# A nanobody interface on a Nostoc RelE/ParE family toxin

The surface covered by this nanobody combines a hydrophobic patch of strands and loops with a helix and acidic tail near the target's C-terminus. The target is a type II toxin-antitoxin system RelE/ParE family toxin from Nostoc sp. Every structure and binding outcome here is computed, not measured.

Target: MRLVFLELAVSDLASIRDYIGNANPSAAREVATRLQQIIKKLLVMPNIGKPGRVFGTRELVTPPIGKTVYVVVYGVQDTHLEILRILPGMRDIDRILDEADIDQE

Starting nanobody: QVQLQESGGGLVQAGGSLRLSCAASGSIYSFIFMGWYRQAPGKEREFVAGITLRGKTKYADSVKGRFTISRDNDTVYLQMNSLKPEDTAVYYCAARQLVNLKKPEEYAYWGQGTQVTVSS

Structure prediction before any mutation:
Amino acid sequence: MRLVFLELAVSDLASIRDYIGNANPSAAREVATRLQQIIKKLLVMPNIGKPGRVFGTRELVTPPIGKTVYVVVYGVQDTHLEILRILPGMRDIDRILDEADIDQE
Amino acid sequence: QVQLQESGGGLVQAGGSLRLSCAASGSIYSFIFMGWYRQAPGKEREFVAGITLRGKTKYADSVKGRFTISRDNDTVYLQMNSLKPEDTAVYYCAARQLVNLKKPEEYAYWGQGTQVTVSS
Repeated sequence: MRLVFLELAVSDLASIRDYIGNANPSAAREVATRLQQIIKKLLVMPNIGKPGRVFGTRELVTPPIGKTVYVVVYGVQDTHLEILRILPGMRDIDRILDEADIDQE
Repeated sequence: QVQLQESGGGLVQAGGSLRLSCAASGSIYSFIFMGWYRQAPGKEREFVAGITLRGKTKYADSVKGRFTISRDNDTVYLQMNSLKPEDTAVYYCAARQLVNLKKPEEYAYWGQGTQVTVSS
């Protein structure tokens, strides 16, 4: 089974690294490394996350990395596991779902 | 590969009703937003109604009280009542996933459109 990061997941990782790295570059690198190690566990145990708030997805809540808990949104396909989003904090996905494009005027 | 298919358009007299449907297929993930846009000849495409995964709805002022959007999984409906000649347009279904959050005019997925014509 392959691990695939979708475009927004790559962007999420970059944003996390940049946000932390502005104040502490070595902490940013450590957070990114730990997130990737945790995400690699999904290849071995794809069902450790819970059913996601978006049907068809799963959510893995990480242990705290520093002061922050991350939610990894992923999907299990026949031949690969794809990472959709990597969001800081438990409520970020709720905000995204509540604000999703209803205001597109 | 995601595809959106509209149906339910047609010709109706003013004061009449139509119900549009849009079925989405080709994804295992629910859409976080589904909605309807319309474009009359010579005009810009405009928002009509939208509904989020959580059921929050929004309507353009010109259709409030006459149109009702609803959703069943990956199928979205637009009940259009008290139709007016100015509602004449091609109606487009639009949908967005968690992974394809773009500007409204750059939605990852659009339908082909269904014609609604309201005669006097």

Numbering is sequential along each chain and follows no antibody scheme. Mutations are always in the binder, and each mutant is made from the running best.

## The CDR loops and the strand face

Computed for T52W, R96N and V99L together: weaker binding than the starting design. Binder V99 originally rests against target L6 and L84, while binder T52 and R96 only graze the helix and tail. The mutant cannot be placed reliably. Crowding by tryptophan or leucine is plausible but unconfirmed.

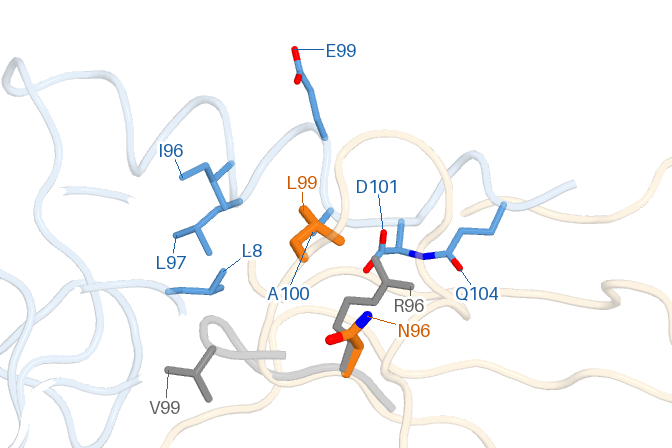
V99L and R96N overlaid on the earlier pose near target L8, I96 and D101, with old side chains gray, new ones orange and target residues blue. Dashes in these pictures mark polar contacts in a single prediction; a bond that most other predictions lack is treated as absent in the text.

With I32L and P104Y, predicted binding deteriorates versus the running best. In the starting design, binder I32 in CDR1 meets target L97 and A100, and binder P104 in CDR3 meets target Q104. The mutant's position is uncertain, so contacts cannot explain the loss.

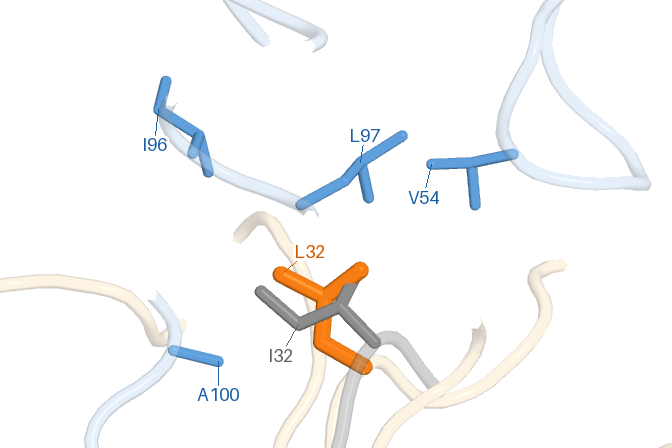
I32L with target V54, I96, L97 and A100.

After V99S, L101M and P104R in CDR3, the binder is expected to gain affinity. Serine keeps the contacts with target L6 and L84, methionine settles against target L8 where leucine only brushed it, and arginine stays beside target Q104. Binder L98 gains a backbone hydrogen bond to target R85, suggesting that the loop sits better against the strand. All three mutations carry forward.

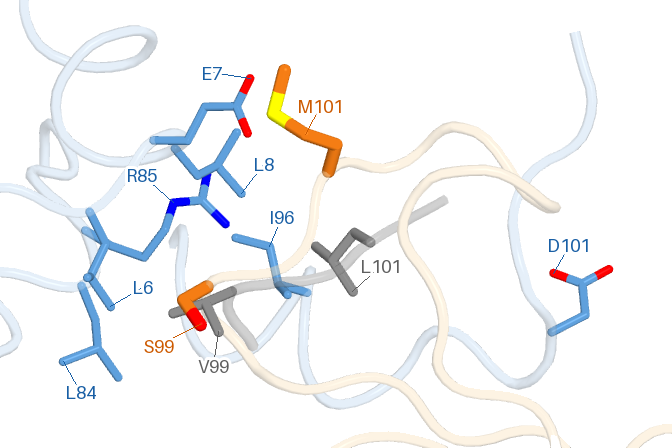
V99S and L101M with target L6, L8, L84 and R85.

Computed for T52Q and S99G: essentially unaltered binding. Glutamine keeps threonine's contact with target A100 and adds a hydrogen bond to the backbone of target E99. Glycine trades contacts with target L6 and L84 for a backbone hydrogen bond with target L8, while binder L98 loses its bond to target R85. Gains and losses may cancel, and neither mutation is kept.

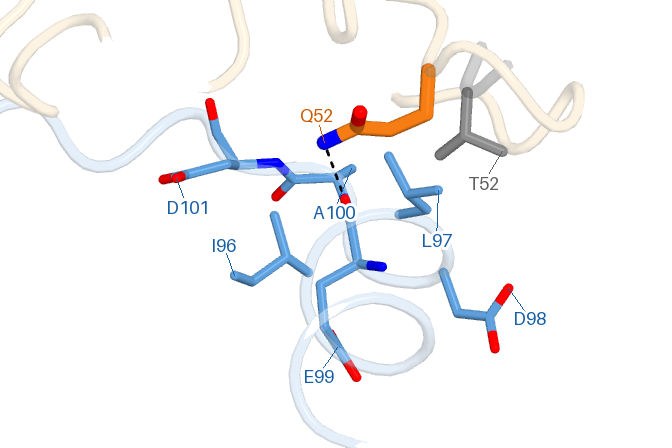
T52Q with target L97, E99 and A100.

## The central patch and its rim

With G50M and L98E, predicted binding deteriorates sharply. Binder G50 in CDR2 lies just within reach of target A100, and binder L98 sits against target V73 and R85. No dependable complex emerges for the mutant. Glutamate might seem a partner for that arginine, but burying its charge beside valine could be costly, as could methionine's added bulk.

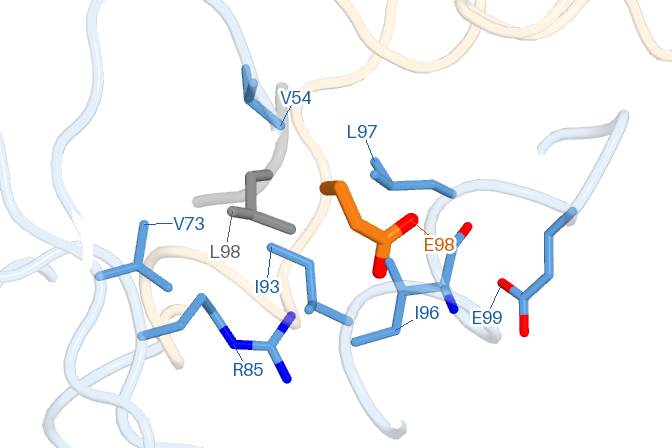
L98E overlaid on the earlier pose near target V73, R85 and I96.

After Y29L and L98M, the model shows a large loss in affinity. Binder Y29 in CDR1 lies across target G56, T57, G75 and L84 and hydrogen-bonds to target Q77 and E82. Leucine has neither its flat ring nor its hydroxyl, and methionine reshapes the contact with target V73 and R85. The mutant has no reliable placement, and either change could be responsible.

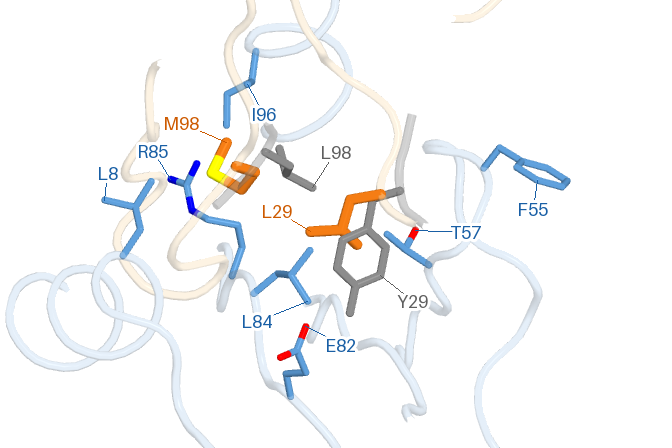
Y29L and L98M overlaid on the earlier pose near target T57, E82, L84 and R85.

Computed for Y29W and R54L: much weaker binding. Tryptophan remains aromatic but is larger and lacks the hydroxyl that reaches target Q77 and E82. Leucine cannot make the salt bridge from binder R54 in CDR2 to target D94, even if it could still touch target L97. These are inferred costs, since the mutant's pose is unresolved.

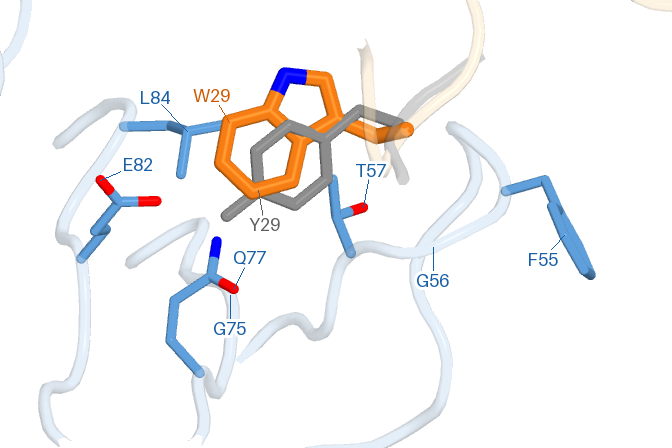
Y29W with target G56, T57, Q77, E82 and L84.

With R96K, L98H and Y107N, modelled binding falls far below the running best. Beforehand, binder R96 pairs with target E99, and binder Y107 only skims target E7. The mutant cannot be positioned with confidence. Lysine preserves the charge, so a polar histidine in place of the leucine against target V73 is a reasonable suspect, though it is not tested alone.

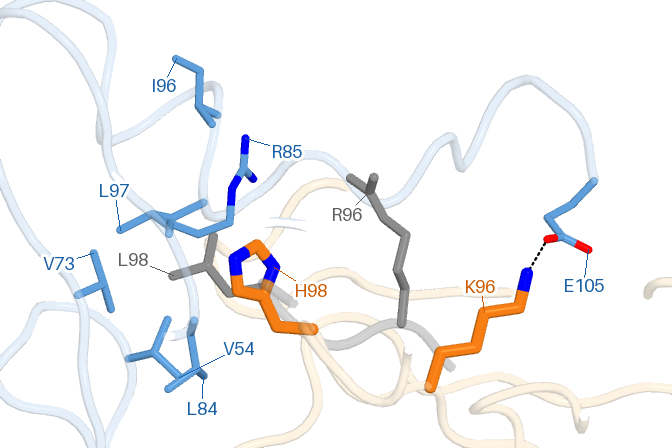
L98H and R96K with target V73, R85, I96 and L97.

## The helix and acidic tail

After F33L and E105S, a gain in affinity is predicted. Phenylalanine in CDR1 spans target A100, D101 and I102, whereas leucine touches only I102. Serine in CDR3 reaches target E105, replacing a glutamate with no lasting contact. Binder T52 shifts from target A100 to I102, and binder F47 and K58 pick up target D103. Less bulk and less negative charge may let the acidic tail settle along the nanobody. Both mutations carry forward.

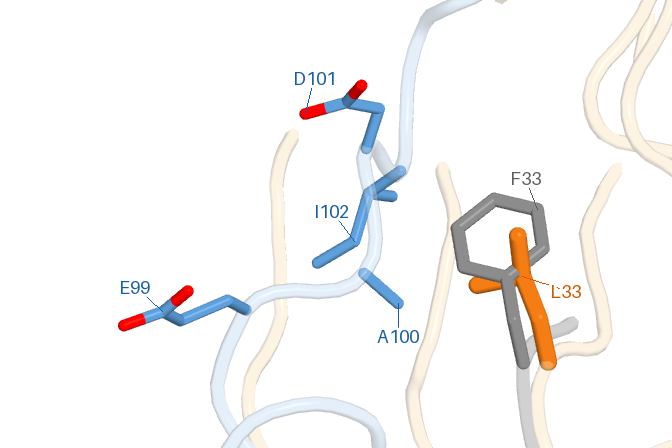
F33L with target A100, D101 and I102.

Computed for R96V and K102R: tighter binding. Binder R96 only grazes target L8 at this stage, and valine makes no persistent contact. At binder position 102, lysine's salt bridge to target D101 gives way to an arginine that pairs with target E7 and leans on target L8. Binder M101 moves from those two residues to target A100, while binder I32 gains target V54 and binder L98 gains target I96. The benefit may come from this wider rearrangement, and both mutations are kept.

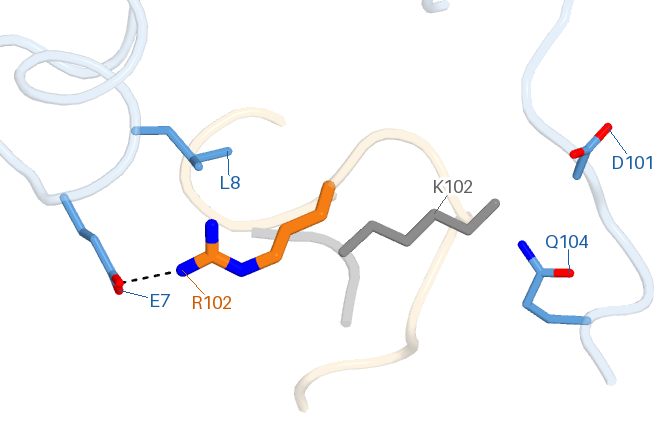
K102R with target E7, L8 and D101.

With T52N and L53M in CDR2, predicted binding holds steady. Asparagine gives up threonine's contact with target I102 and hydrogen-bonds to the backbone of target L97, D98 and A100. Methionine covers target V54 and L97 as leucine does. Binder I32 loses target V54 and binder F47 loses target D103, which may offset the new bonds. The running best is unchanged.

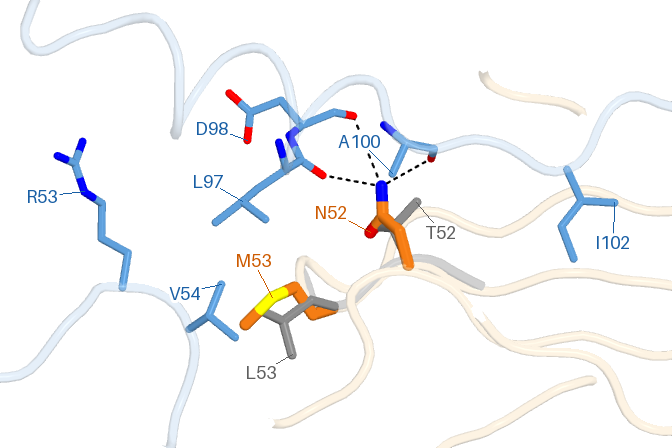
T52N and L53M with target V54, L97, D98, A100 and I102.

After L33Y, S99I and S105E, the binder is expected to lose much of its affinity. Tyrosine extends leucine's contact with target I102 to A100 and D101, and isoleucine touches target L6 as well as L84. Glutamate, however, loses the hydrogen bond that serine now makes to the backbone of target D101, and binder F47 and T52 let go of target I102. The ring and the negative charge may both disturb the tail.

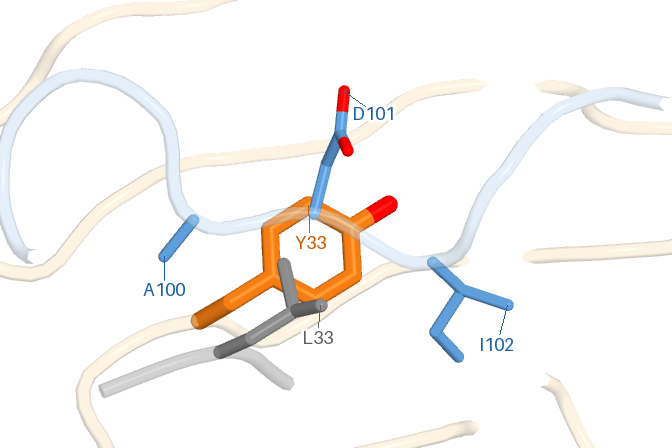
L33Y with target A100, D101 and I102.

Computed for I32G and S105L: far weaker binding. Glycine abandons isoleucine's hydrophobic contacts with target V54 and L97. Leucine lacks serine's hydroxyl for bonding to target D101 and merely brushes target I102 and Q104. Binder L53 also loses target L97, and binder F47 and T52 lose target I102, suggesting a looser hold on both helix and tail.

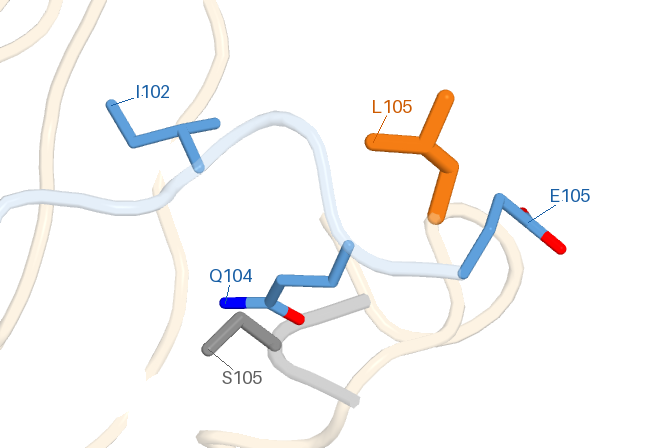
S105L near target I102, Q104 and E105, with the earlier binder overlaid on the new pose.

With L33G and R104H, predicted binding deteriorates. Glycine retains only a trace of leucine's contact with target I102, and histidine loses arginine's already faint contact with target Q104. Binder Y107 gains side-chain-range contact with target I102 and binder I32 reaches target A100, but these apparently do not replace the leucine.

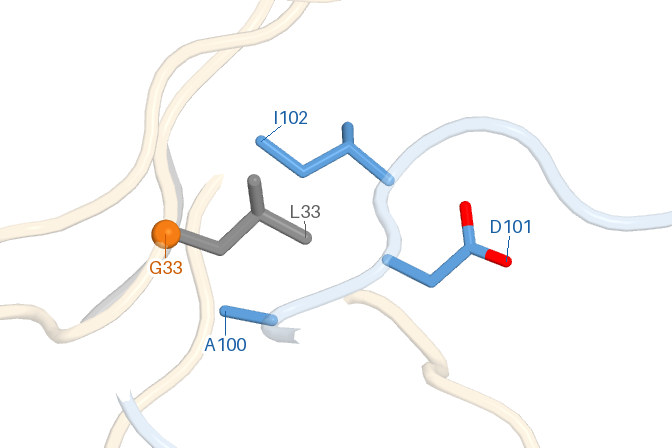
L33G with target A100, D101 and I102.

## Contacts on the strands, helix and tail

After S99I and Y107F, the computed loss in affinity is large. Isoleucine again adds target L6 to serine's contact with L84, but neighbouring binder L98 loses target V73. Phenylalanine, lacking tyrosine's hydroxyl, drops the hydrogen bond to the backbone of target I102. Either a displaced CDR3 or the missing bond could account for the result.

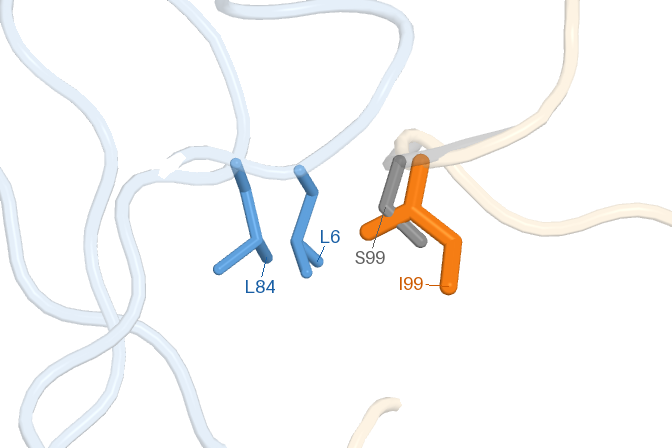
S99I with target L6 and L84.

Computed for R54N and L98E: much weaker binding. Binder R54 forms salt bridges with target D94 and D98 and lies against target L97, a role poorly suited to short, neutral asparagine. Glutamate puts a charge where leucine meets target V73, R85 and I96. No trustworthy pose is obtained, so the two effects cannot be separated.

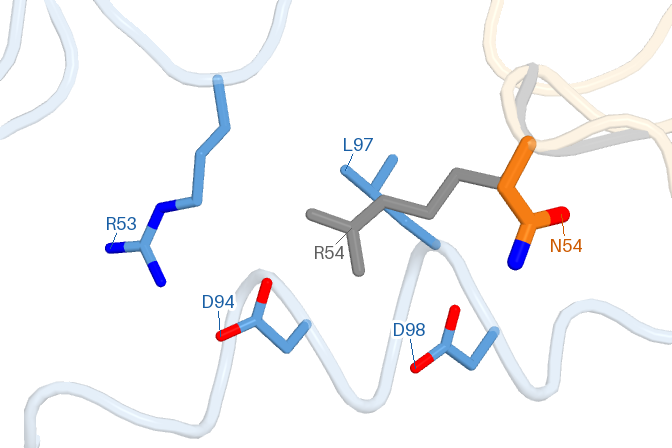
R54N overlaid on the earlier pose near target D94, L97 and D98.

## The resulting interface

The best design overall carries F33L, R96V, V99S, L101M, K102R, P104R and E105S. It is predicted to bind far better than the start, with a confidently modelled interface.

Final nanobody: QVQLQESGGGLVQAGGSLRLSCAASGSIYSFILMGWYRQAPGKEREFVAGITLRGKTKYADSVKGRFTISRDNDTVYLQMNSLKPEDTAVYYCAAVQLSNMRKRSEYAYWGQGTQVTVSS

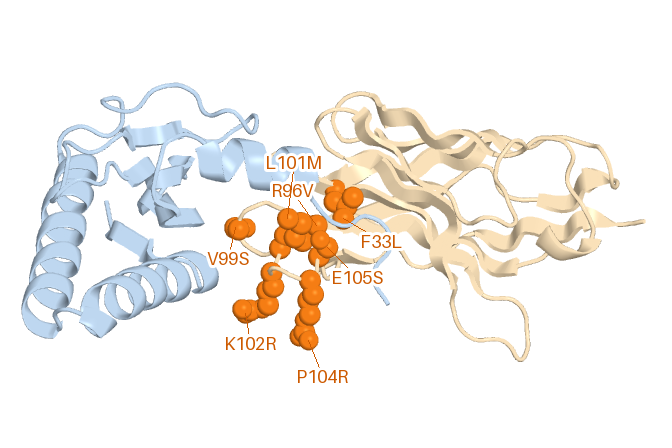
The final complex, with the target pale blue, the binder pale orange and side chains that differ from the start as orange spheres.

## What the target wants from a binder

Because mutations come in groups, each preference is an inference. On the strand face, the predictions favor binder Y29, whose ring and hydroxyl suit the site around target L84, Q77 and E82, and binder L98 against target V73, R85 and I96. Every mutant replacing either has much weaker predicted binding. Binder position 99 appears to prefer a small residue such as serine, with glycine tolerated.

Elsewhere, the predictions favor hydrophobic side chains at binder positions 32 and 53 over target V54 and L97, and arginines at 54 and 102 facing target D94, D98 and E7. For the tail, they favor a medium-sized leucine at binder 33 against target I102, supported by binder F47, T52 and K58, and hydroxyls at binder 105 and 107 to bond with the target backbone.

The predictions disfavor charged or polar residues at binder 98, bulk at 99, glycine at 32, an aromatic ring or glycine at 33, and glutamate or leucine at 105. Added contacts do not reliably help, particularly when they come at the expense of these anchors.